User: The target is a bacterial acylphosphatase: MIRYHIIVQGRVQGVGFRYFVQYTASLLNITGTATNLDNGDVEIFAQGDNEHVDAFLARVKRGNGFSRVIECKVEELPSLEKEKSFRIV
The starting design is a 66-residue minibinder: STMLNKVVTALNDADFEELLSLIRQYAGGKISEEEFKREIYKLLKRMGYSDAEIQEAIRQLINMNQ

The two are predicted to dock like this:
Amino acid sequence: MIRYHIIVQGRVQGVGFRYFVQYTASLLNITGTATNLDNGDVEIFAQGDNEHVDAFLARVKRGNGFSRVIECKVEELPSLEKEKSFRIV
Amino acid sequence: STMLNKVVTALNDADFEELLSLIRQYAGGKISEEEFKREIYKLLKRMGYSDAEIQEAIRQLINMNQ
């Protein structure tokens, strides 16, 4: 079990990116959130099994066909006990 | 972890994009459930999964869209 705080920089708002992130999270059993920030970035909290979270991060870095991910700033956080879903907030 | 989680972790980028495209089409009503199952079967069979593994992964994908 690992938890990341991820700041995604690039053309990532208004292009279906958070929905792509949520679907990817569901496929990999990742819990957390994705939030559009006022500066144009997307903030992600992602928690799950270590290999699933690593696969999730790799997919986020590649983006979908309508987004352009320039950089991801990643920080490890303590895991939460009872997070059940991945939500867009 | 589920069979679906294992499959998704192992997909290359092109196959992952194909999977997402099929999910979007199915969720949006553009293809039937039977067509969705057929396309998922073809994708996973190409990767060498057994029929039992494929059926379990398909079941999990259908459940996610309900």
Where does it sit?

Advisor: It lies against a largely helical surface. Binder L4, V8, F16, I23 and M64 surround target L27, with target F20, Y23 and L28 extending the hydrophobic patch. Binder D13 pairs with target R59 and R62. All structures and binding outcomes here are computed estimates, and none has been measured.

User: What is the expected binding outcome of V8I+D13L?

Advisor: Binder V8 rests on target L27 and L28, while D13 forms those arginine salt bridges. Binding is predicted to diminish greatly. No reliable pose emerges. Lost charge pairing or crowding by isoleucine could be responsible, and the starting design remains the current lead.

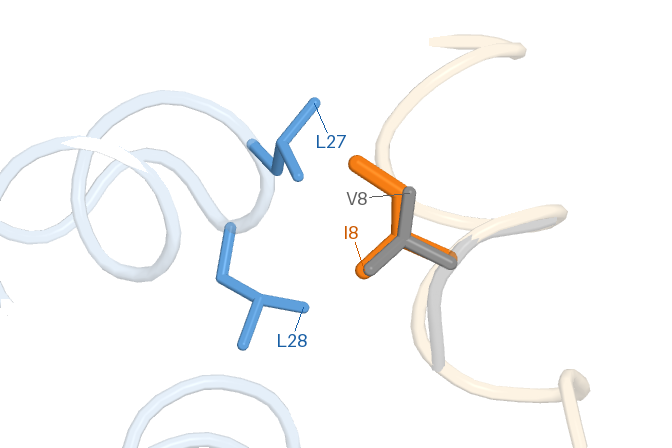
V8I laid onto the earlier pose, with the old side chain gray, the new one orange and target L27 and L28 blue. Dashes in these pictures mark polar contacts in a single prediction; some don't hold up in repeat predictions, and the text doesn't count them.

User: Is T9L affinity-enhancing, affinity-reducing or affinity-neutral?

Advisor: Binder T9, in helix 1, only grazes target L28, H52 and A55. The swap is modelled as strongly affinity-enhancing. Leucine settles against target L28, E51 and H52, and hydrogen bonds appear from binder S1, N5 and the V8 backbone to target H52, N29 and R59, respectively. The longer, nonpolar side chain probably fills space threonine leaves open. This becomes the current lead.

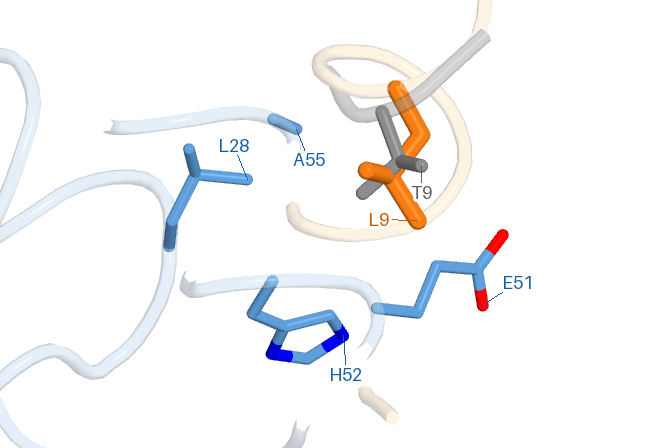
T9L beside target L28, E51, H52 and A55.

User: What happens when that lead carries D13N+M64I?

Advisor: Binder D13 bridges target R59 and R62, and M64, in helix 4, touches target S26 and L27. Predicted binding deteriorates sharply, so neither swap stays. N13 only hydrogen-bonds to target R59, I64 reaches only target L27, and binder S1 and N5 lose their hydrogen bonds. Removing the charge plausibly hurts, though M64I may contribute.

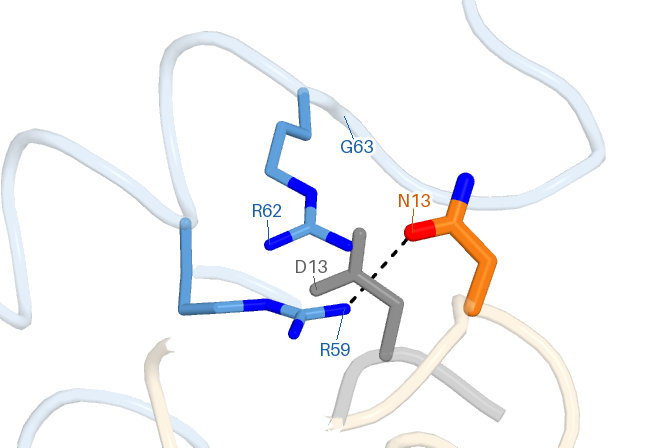
D13N with target R59, R62 and G63.

User: What does E17D+L20M do?

Advisor: In helix 2, binder E17 has no lasting partner and L20 leans on target F20. The prediction is improvement. D17 makes a salt bridge to target R62, and M20 spans target F20 and Y23. Binder F16 trades target L27 for F20, and V8 loses its backbone hydrogen bond. The shorter acid may aim its charge better, and flexible methionine may suit the aromatic rings. Both enter the current lead, their separate shares unknown.

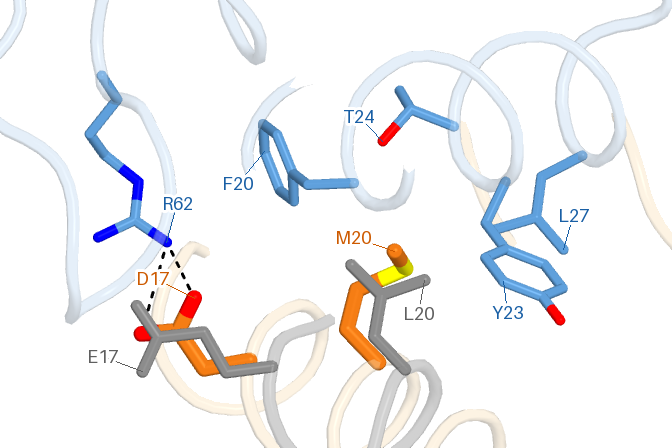
E17D+L20M among target F20, Y23, T24, L27 and R62.

User: Would N5Q tighten or loosen the grip?

Advisor: Binder N5, in helix 1, hydrogen-bonds to the backbone of target L27 and touches target H52. The swap is expected to loosen it. Glutamine contacts target L28 and H52 without that bond, and binder L19 leaves target L27. The extra methylene probably misplaces the amide, so N5 stays.

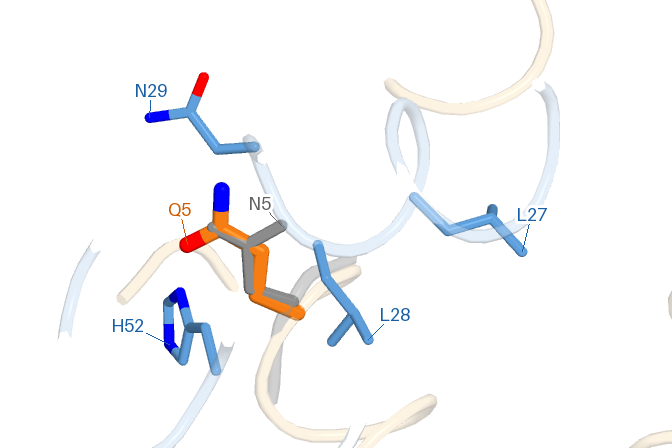
N5Q near target L27, L28, N29 and H52.

User: What outcome is expected from L9H+N12Q?

Advisor: Binder L9 covers target L28, E51 and H52, while loop residue N12 skims target R59. Expect much diminished binding. H9 misses target L28, Q12 stays peripheral, and binder S1 and N5 lose target H52. Polar histidine likely replaces leucine poorly, although this step doesn't isolate it. Neither is kept.

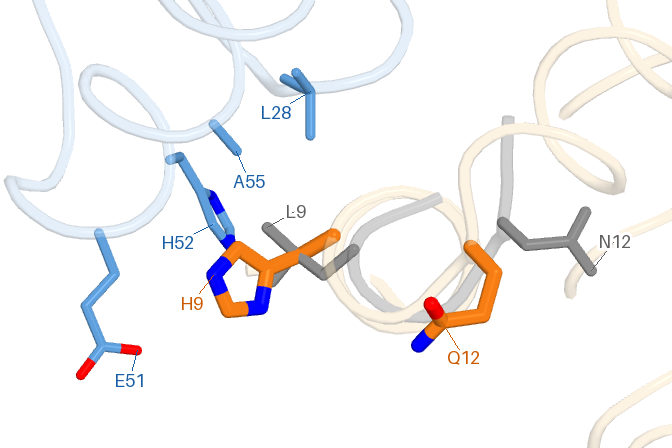
L9H+N12Q with target L28, E51, H52 and A55.

User: How would you categorise D17F?

Advisor: Binder D17 pairs with target R62. The swap is predicted to be affinity-reducing. The ring lies against target G63 and N64, which apparently does not repay the lost salt bridge. The current lead keeps D17.

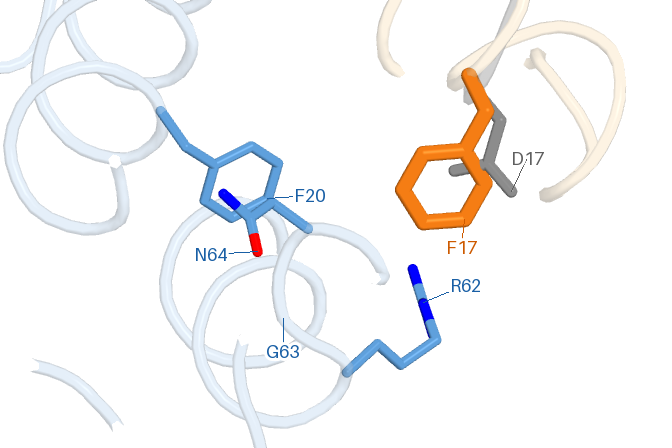
D17F beside target F20, R62, G63 and N64.

User: What happens to binding with L61V?

Advisor: Binder L61, in helix 4, just brushes target L27. Computed binding stays about level. Valine is similarly marginal, so shrinking this side chain probably costs little contact. The current lead is unchanged.

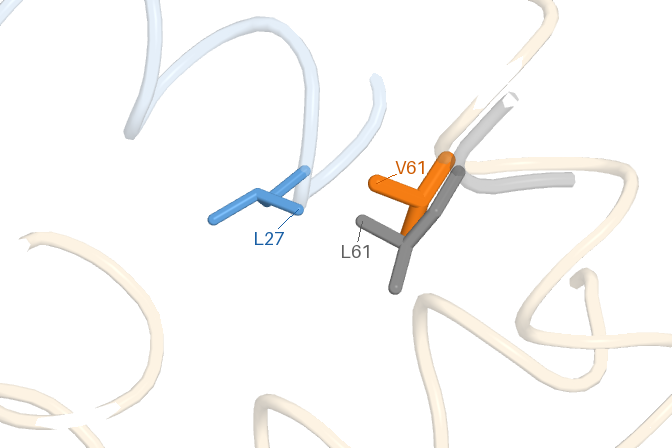
L61V near target L27.

User: How would you sum up L61W?

Advisor: This replaces the same leucine at the edge of target L27. The prediction is a steep decline. Tryptophan contacts target Y23 and L27 and hydrogen-bonds to that tyrosine, but binder L19 and I23 both lose target L27. Its bulk seems to displace more useful packing, and L61 stays.

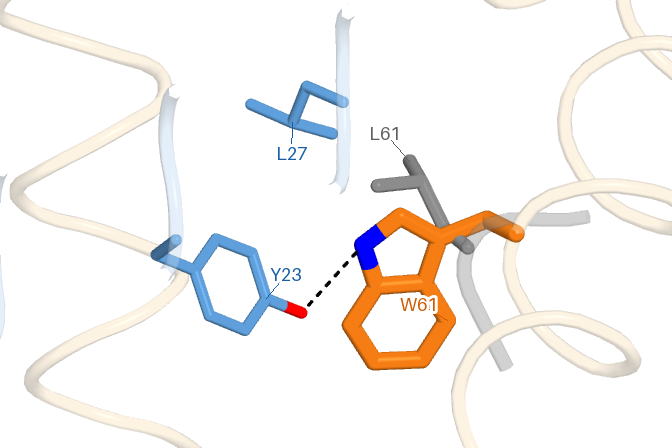
L61W with target Y23 and L27.

User: Would N5Y make the grip tighter or looser?

Advisor: Binder N5 supplies the hydrogen bond to the target L27 backbone. The modelled grip is far looser. Tyrosine touches target L27, L28, N29 and H52, yet that bond disappears, as does the one from binder S1 to target H52. As with glutamine, extra surface apparently cannot replace a well-placed amide. N5 is retained.

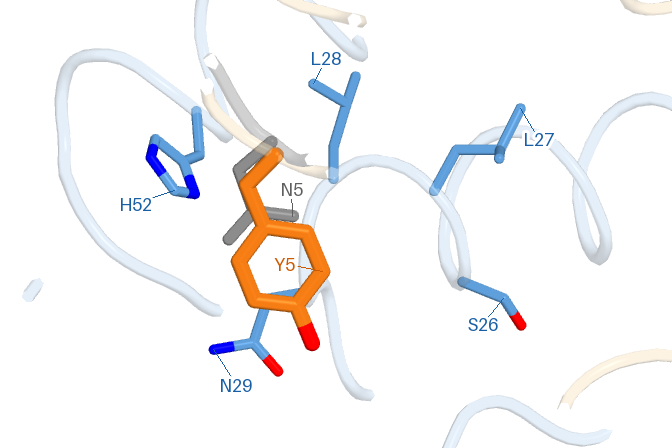
N5Y among target S26, L27, L28, N29 and H52.

User: What should I expect from L11R+L19E?

Advisor: The backbone of binder loop residue L11 hydrogen-bonds to target R59, and L19, in helix 2, rests on target L27. Predicted binding is greatly diminished. No dependable pose remains to explain why, but replacing two leucines with charges could disturb the fold or the hydrophobic interface. Both swaps are dropped.

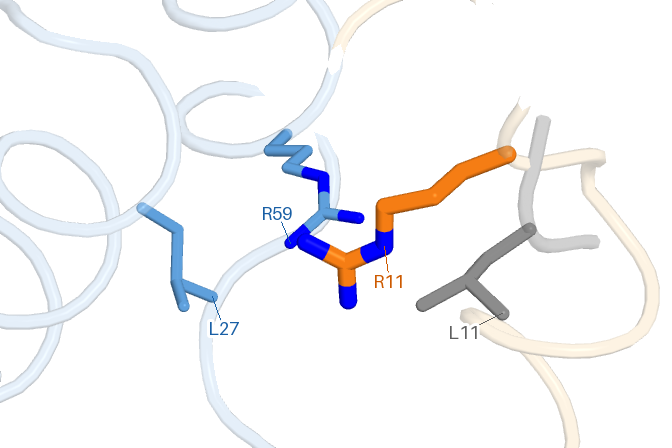
L11R near target L27 and R59.

User: Which affinity category fits L9F+D13N?

Advisor: Binder L9 sits on target L28, E51 and H52, and D13 pairs with both target arginines. The pair is computed to be affinity-reducing. F9 gains target A55 but loses L28, while N13 hydrogen-bonds to target R59 without either salt bridge. Either loss could matter, and the current lead stands.

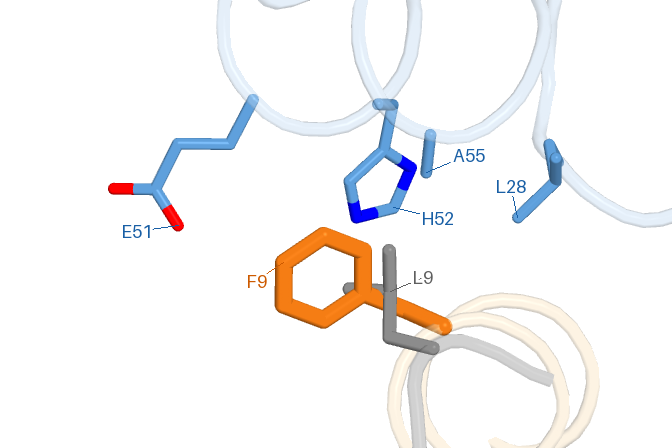
L9F beside target L28, E51, H52 and A55.

User: What happens when the binder carries N65L?

Advisor: Binder N65, near the end of helix 4, hardly reaches target Y23. Binding is predicted to improve. Leucine packs against that tyrosine, and binder R24 picks up target F66. A nonpolar side chain probably suits the aromatic ring better than an amide does. N65L joins the current lead.

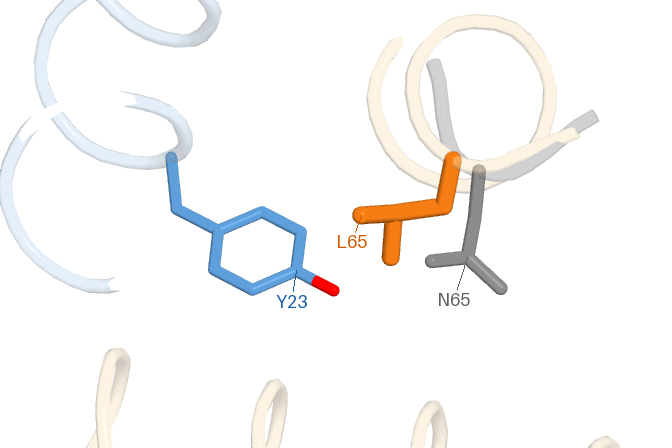
N65L next to target Y23.

User: Briefly, what is the consequence of F16D?

Advisor: Binder F16, in helix 2, nestles among target F20, T24 and R59. A large decline is predicted. D16 forms salt bridges with target R59 and R62, but the ring's packing is gone, and binder L11 and D13 lose their bonds to target R59. The new acid may compete for an arginine already engaged. F16 stays.

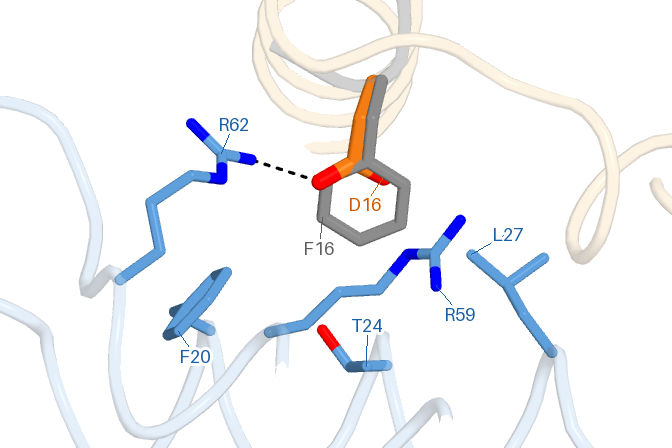
F16D among target F20, T24, L27, R59 and R62.

User: Does D15E+N63Q tighten or loosen the hold?

Advisor: Binder D15 and N63, in helices 2 and 4, make no consistent target contact. The expected hold is about the same. Their replacements don't engage the target either, which likely explains why. They are not carried forward.

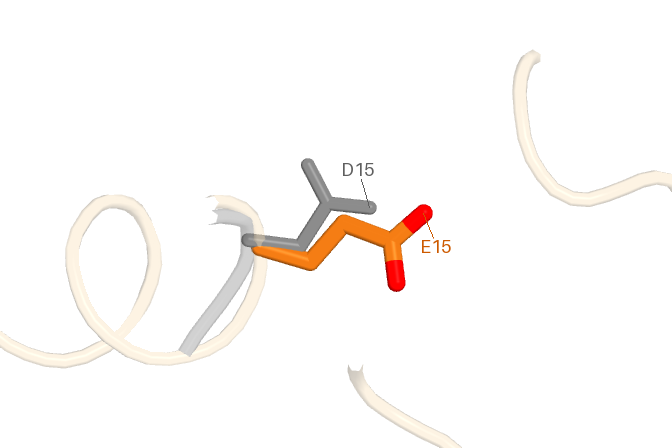
D15E, with no target residue close enough to draw.

User: What is the likely outcome of S1N+F16V?

Advisor: Binder S1 hydrogen-bonds to target H52, and F16 contacts target F20, T24 and R59. Modelled binding is much diminished. N1 has no stable partner, V16 retains only target R59, and binder D13 loses its bridge to that arginine. Valine is probably too small, though S1N may share the blame. Neither is adopted.

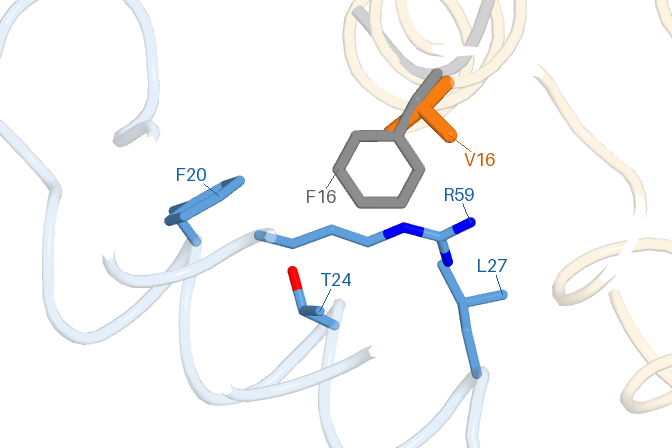
F16V with target F20, T24, L27 and R59.

User: How would you classify F16P?

Advisor: This removes the same ring from target F20, T24 and R59. It is predicted to be strongly affinity-reducing. The binder finds no convincing placement. Proline lacks both the aromatic surface and a backbone NH, so it may also distort helix 2. The current lead keeps F16.

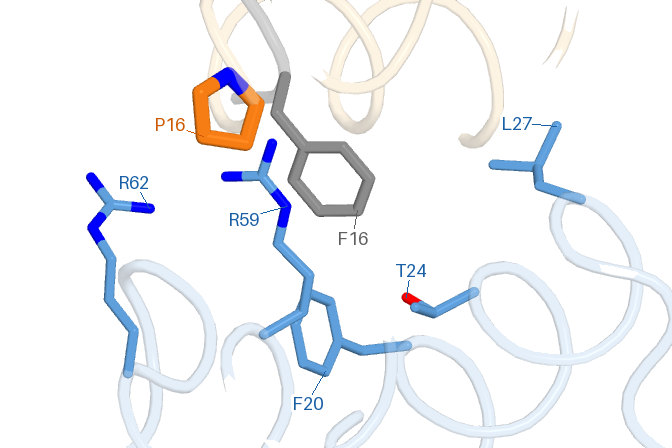
F16P laid onto the earlier pose, with target F20, T24, L27, R59 and R62.

User: How does binding respond to R24M+A27K?

Advisor: In helix 2, binder R24 touches target F66, and A27 grazes target Y23. Predicted binding stays roughly level. M24 contacts target Y19 and Y23 instead, and K27 also lies against target Y23. This looks like an even trade, and the current lead stands.

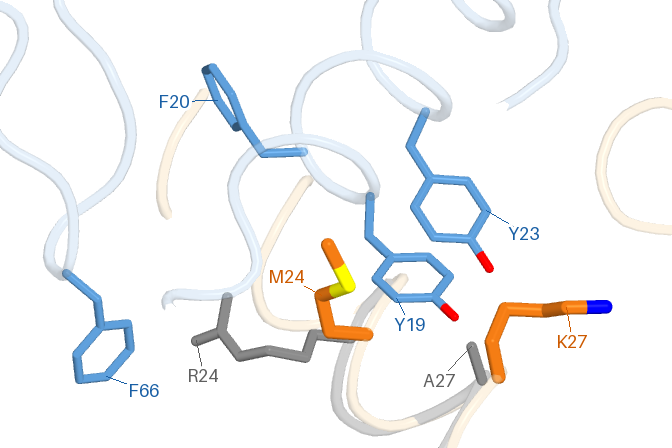
R24M+A27K near target Y19, F20, Y23 and F66.

User: What is the short verdict on V8M?

Advisor: Binder V8, in helix 1, sits against target L27 and L28. A sharp decline is predicted. Methionine touches the same pair, while binder R24 loses target F66. The contacts don't explain so large a drop, though the site may be too snug for a bigger side chain. V8 stays.

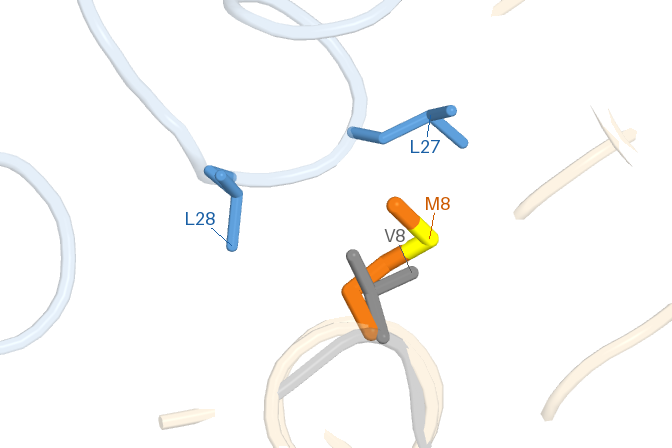
V8M beside target L27 and L28.

User: Which design comes out best overall?

Advisor: The one carrying T9L+E17D+L20M+N65L, which is predicted to bind far better than the start and has a confidently modelled interface.
Its sequence is: STMLNKVVLALNDADFDELMSLIRQYAGGKISEEEFKREIYKLLKRMGYSDAEIQEAIRQLINMLQ

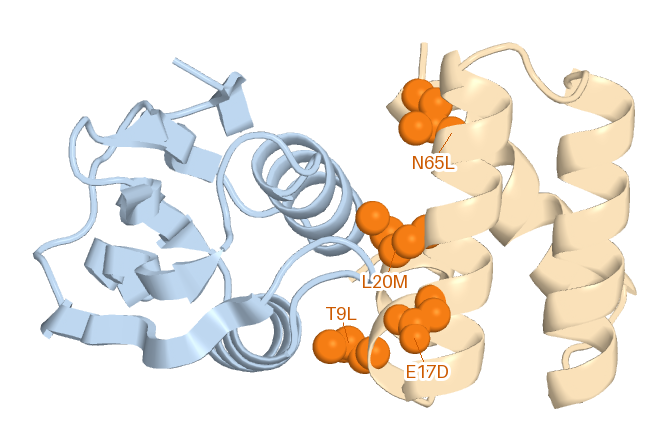
The whole final complex, target pale blue and binder pale orange, with side chains that differ from the start as orange spheres.

User: What does this target want from a binder?

Advisor: The predictions favor close-fitting hydrophobic cover. Binder L4, V8, L19, I23 and M64 enclose target L27, leucine at binder position 9 reaches target L28, and binder F16, M20 and L65 cover target F20 and Y23 between them. Beside that patch, they favor aspartates at binder positions 13 and 17 for the target arginines, plus hydrogen bonds from binder S1, N5 and the L11 backbone.

They argue against enlarging binder N5 or V8, putting tryptophan at 61, replacing the F16 ring, or removing either acid, although D13 is only ever changed alongside another residue. Conservative swaps at binder 15, 61 and 63 appear tolerated. New contacts seem to help most when the central packing and salt bridges survive.